# Designing a nanobody against a DUF4911 protein

The target is a DUF4911 domain-containing protein from Cyanophyceae: MAFWIKLTFDRALYIIDLDRIAAFYQTSTGRVAFSLSDESITIVVNQQKDPDTYRMILNYIEQTTGHRLEE

The starting nanobody, numbered sequentially along its chain: EVQLVESGGGLVQPGGSLRLSCAASGRTSSLYAMAWFRQAPGQEREFVAGIELSDDGTLYADSVRGRFTNSRDNSKNTLYLQMNSLRAEDTAVYYCAALGSSEINIIFSRRMMQYWGQGTLVTVSS

Every structure and outcome here is a computer prediction, untested in the lab.

## CDR2 and CDR3

Trial 1 makes D56E in the binder's CDR2 and S101V in CDR3. The start has no reliable docking position, so its residues have no assignable contacts. The predicted effect is neutral and the placement stays uncertain, leaving the start as the baseline.

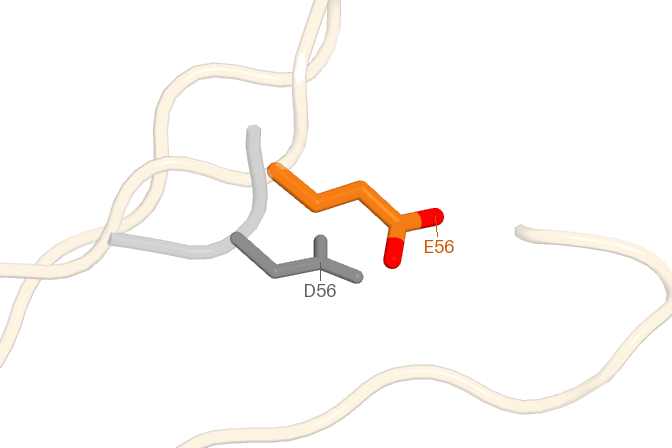
D56E with no target residue close enough to draw; close-ups show old side chains in gray, new ones in orange and target residues in blue. Only one of the repeated predictions is pictured each time, with dashes for its possible hydrogen bonds; the text counts only contacts that most of the models share.

Trial 2 combines E52K, a charge reversal in CDR2, with I104V in CDR3, again without known contacts. It underperforms in silico, and there is no trustworthy interface to explain why.

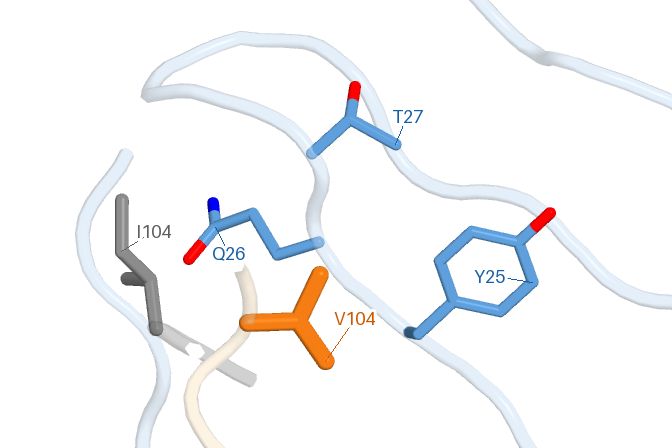
I104V, with the old binder overlaid, near target Y25, Q26 and T27.

Trial 3 introduces aromatics, E52W and I106F, into the same unplaced baseline. The predicted effect is negative and docking remains unresolved. Like trial 2, it removes the acid at 52, a possible common cause.

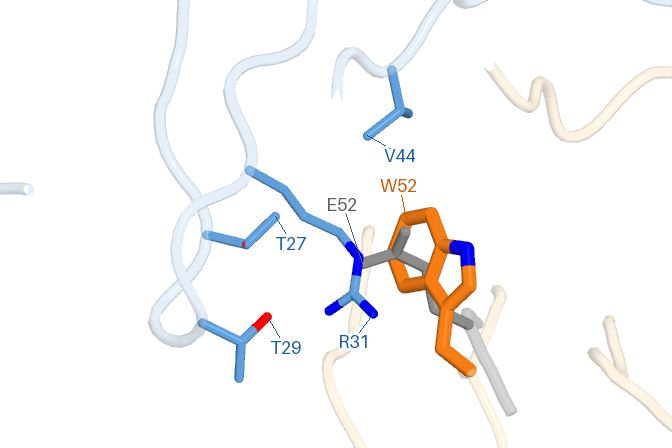
E52W near target T27, T29, R31 and V44.

Trial 4 makes E103D and M112F in CDR3, where partners are still unknown. The variant is expected to bind about as well as the baseline. It finds no dependable orientation, and neither mutation is kept.

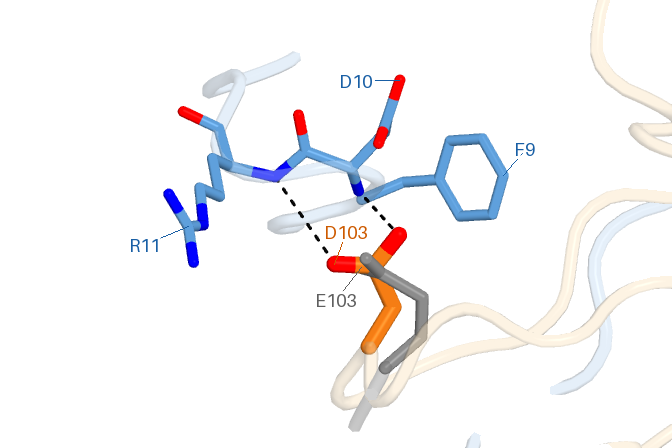
E103D near target F9, D10 and R11.

Trial 5 pairs G57L with M112E, two more residues without defined contacts. It outperforms the start in silico and becomes the baseline, now with a credible docked structure. L57 rests against target T27 and R31, offering nonpolar surface that glycine lacks. E112 lies against target F9 and Y14 and hydrogen bonds to Y14, despite the like charge of nearby D10. Either mutation could be what settles the complex.

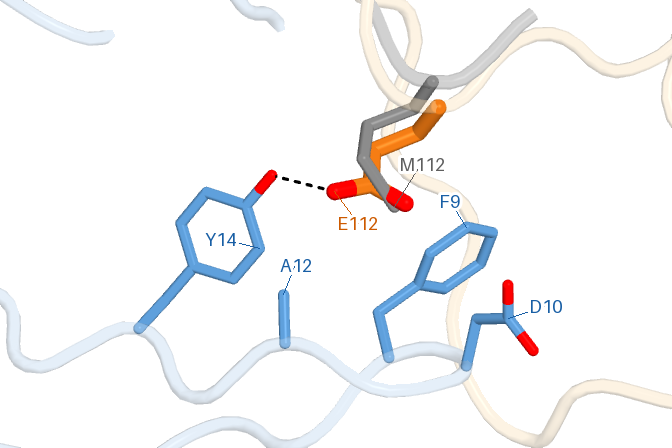
M112E near target F9, D10, A12 and Y14.

## The target strand from I41 to V45

Trial 6 makes N105R and S109Y. Binder N105 touches target V45 and hydrogen bonds to D50, while S109 sits against I41. The variant is expected to be a much weaker binder, and it no longer docks convincingly. Both replacements are bulkier, so crowding is plausible, even though arginine could in principle pair with D50.

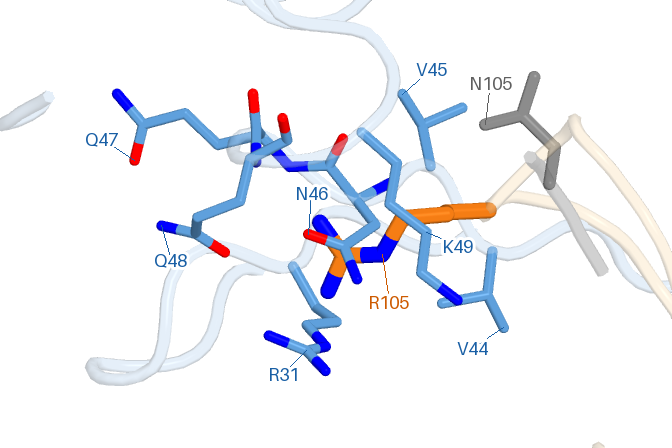
N105R, overlaid on the baseline complex, near target V45, N46 and K49.

Trial 7 tries I107L and S109G. Binder I107 nestles among target F9, Y14 and I43, close to where S109 meets I41. The predicted effect is strongly negative, with no reliable placement. Leucine's different branching may fit this hydrophobic patch poorly, or glycine may loosen the loop.

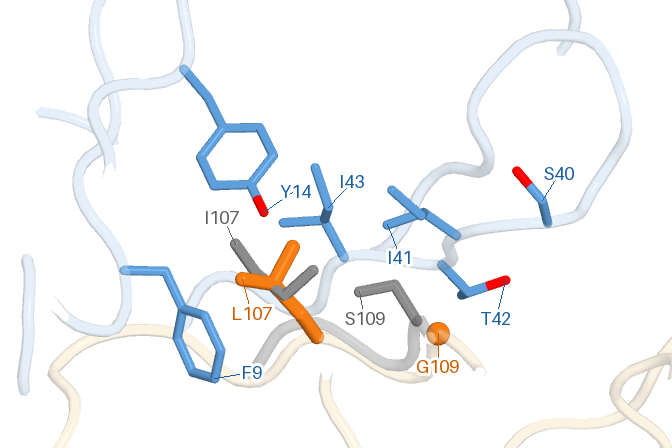
I107L and S109G near target F9, Y14, I41 and I43.

Trial 8 makes F108L and R111F. Binder F108 leans on target T42 and shares a backbone hydrogen bond with it, whereas R111 only grazes Y14. This pair underperforms in silico. L108 keeps both interactions with T42, but F111 finds no lasting partner. In CDR2, S54 gains a hydrogen bond to target R31, L57 reaches Y25, and L59 moves from Y25 to T42. These shifts do not clearly explain the decline.

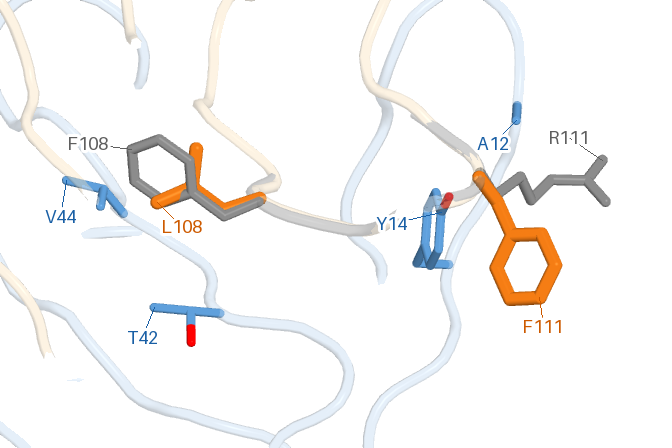
F108L and R111F near target A12, Y14, T42 and V44.

## Around target R31 and K49

Trial 9 combines L57S with N105Y, changing the residue against target T27 and R31 and the one against V45 and D50. The predicted effect is roughly nil, so the baseline stands. S57 hydrogen bonds to target T29, while binder D55 loses T29 and R31. Y105 retains V45 and the bond to D50 and adds L7. Binder R65 and F108 also reach target Y25 and V44, respectively. Gains and losses may cancel, and bulk alone evidently does not rule out a residue at 105.

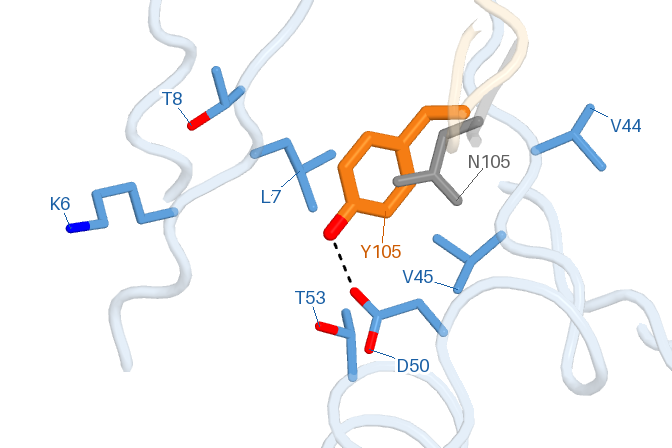
N105Y near target L7, V45 and D50.

Trial 10 makes Y32H in CDR1 and E52G. Binder Y32 just brushes target F9, while E52 forms a salt bridge with R31. The variant underperforms badly in silico and loses its defined position. The missing salt bridge is the likelier cause, although Y32H could contribute.

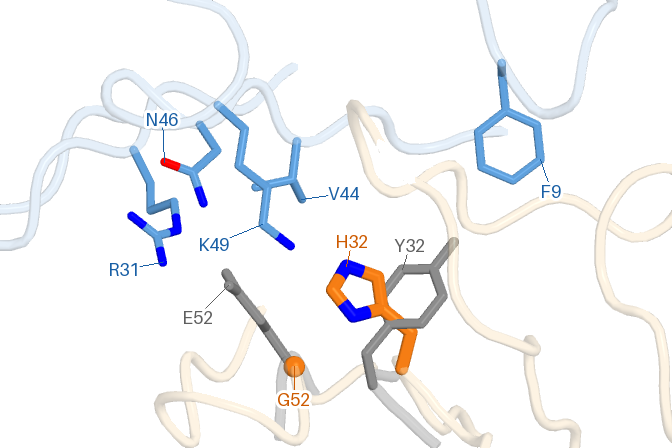
E52G and Y32H near target F9, R31 and V44.

Trial 11 brings in D55N and I104G. Binder D55 hydrogen bonds to target T29 and lies against R31, and I104 contacts K49 and D50. The result is expected to be a stronger binder and becomes the baseline. N55 now only skims T29 and R31, G104 is in faint contact with N46 and K49, and binder F108 picks up V44. Both mutated sites touch less, so the reason is unclear. Perhaps removing a greasy side chain from beside charged residues lets CDR3 settle.

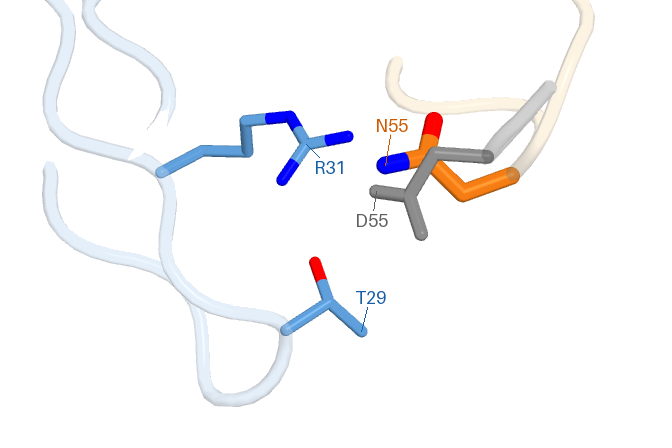
D55N near target T29 and R31.

## CDR3 and the target's F9 to Y14 turn

Trial 12 makes G104H and R111H, replacing residues that lightly touch target N46 and K49, and Y14, respectively. The predicted effect is positive, and both join the baseline. H104 stays peripheral near T8 and K49, while H111 forms a backbone hydrogen bond with target R11. Binder E112 gains a bond to R11's backbone, N105 reaches F9, and I107 trades L7 for I41. Binder L99 loses F9, and F108 loses V44. Removing a positive charge near R11 may help the loop approach, but that cannot be the whole story, since R111F also removed it in an underperforming pair.

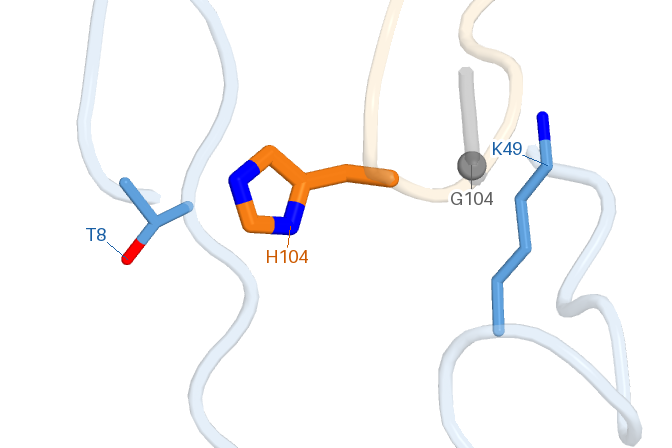
G104H near target T8 and K49.

Trial 13 revisits N105Y, this time with E112L. Binder N105 touches target F9 and V45 and hydrogen bonds to D50 and the backbone of N46. E112 bonds to Y14 and the backbone of R11 and A12. The predicted effect is sharply negative, and docking becomes unreliable. Leucine cannot make those side-chain bonds, and Y105 was tolerated in trial 9, so suspicion falls on E112L, though the background has since changed.

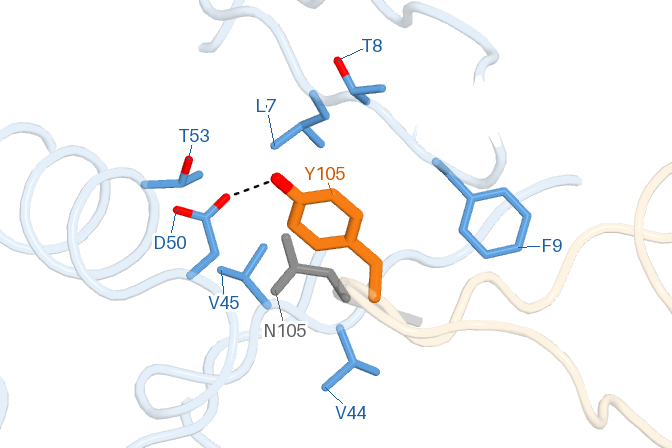
N105Y near target F9, V45 and D50.

Trial 14 makes E52F and E112D, altering the salt bridge to target R31 and the bonds to R11, A12 and Y14. A far weaker binder is expected, with no settled orientation. Phenylalanine cannot form the salt bridge, and aspartate may be too short to reach glutamate's partners.

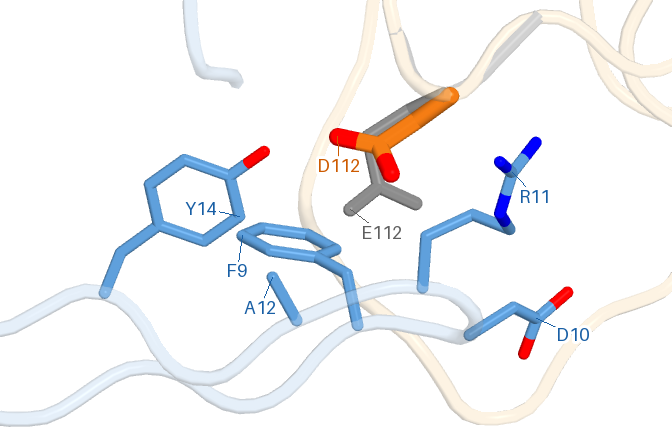
E112D, overlaid on the baseline complex, near target R11, A12 and Y14.

Trial 15 tries H104Q and F108Q. Binder H104 makes only passing contact with target T8 and K49, while F108 lies along T42, bonded backbone to backbone. The pair underperforms by a wide margin in silico and cannot be placed reliably. Glutamine could keep the backbone bond, so lost hydrophobic bulk at 108 is a plausible cause.

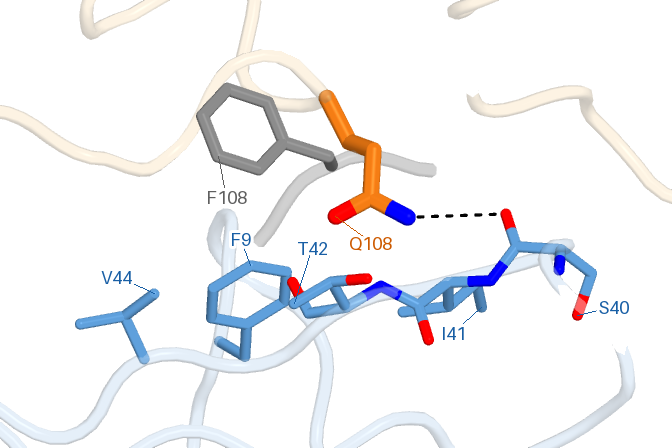
F108Q near target I41, T42 and V44.

Trial 16 makes E52Q and E112Q, changing the acids facing target R31 and the R11 to Y14 stretch into amides. The predicted effect is heavily negative, and no convincing complex remains. Glutamine nearly preserves the shape, which suggests that charge or hydrogen-bond acceptance matters at one or both sites.

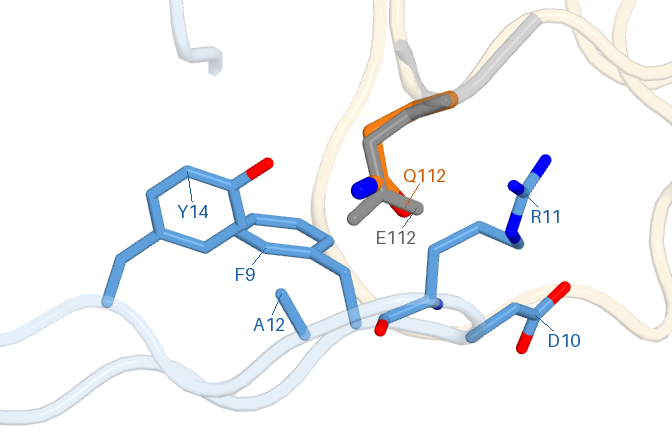
E112Q, overlaid on the baseline complex, near target R11, A12 and Y14.

## The whole interface

The best design comes from trial 12 and carries D55N, G57L, I104H, R111H and M112E. It docks with confidence and is expected to be a far stronger binder than the start.

Its sequence: EVQLVESGGGLVQPGGSLRLSCAASGRTSSLYAMAWFRQAPGQEREFVAGIELSNDLTLYADSVRGRFTNSRDNSKNTLYLQMNSLRAEDTAVYYCAALGSSEHNIIFSRHEMQYWGQGTLVTVSS

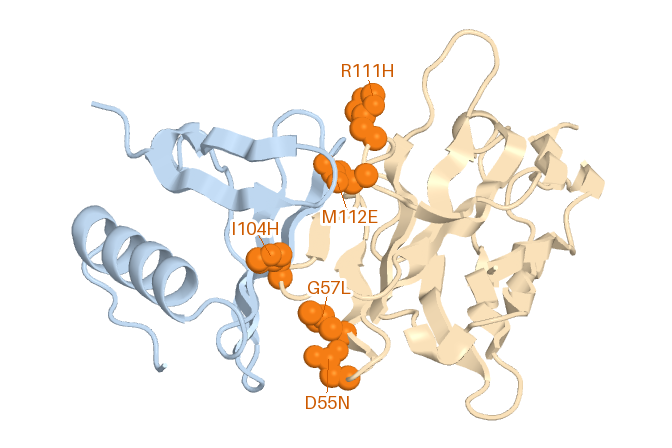
The final complex, with the target pale blue, the binder pale orange and side chains that differ from the start as orange spheres.

The predictions favor a CDR3 that runs along the target's strand, with binder I106 and F108 bonding backbone to backbone with V44 and T42. They favor isoleucine at 107 against target F9, Y14, I41 and I43, phenylalanine at 108, and serine at 109 beside I41. Position 105 suits a side chain that can hydrogen bond to D50, as asparagine does.

Glutamates flank this core, with E52 pairing with target R31 and E112 bonding to Y14 and the backbone of R11 and A12. Binder L57 and L59 add nonpolar contact around target Y25, T27 and A33, while the lightly engaged positions 55 and 104 look more adaptable.

The predictions argue against replacing either glutamate, even conservatively, making 108 polar, or disturbing 107 and 109. All mutations came in pairs, so each single-residue preference remains an inference.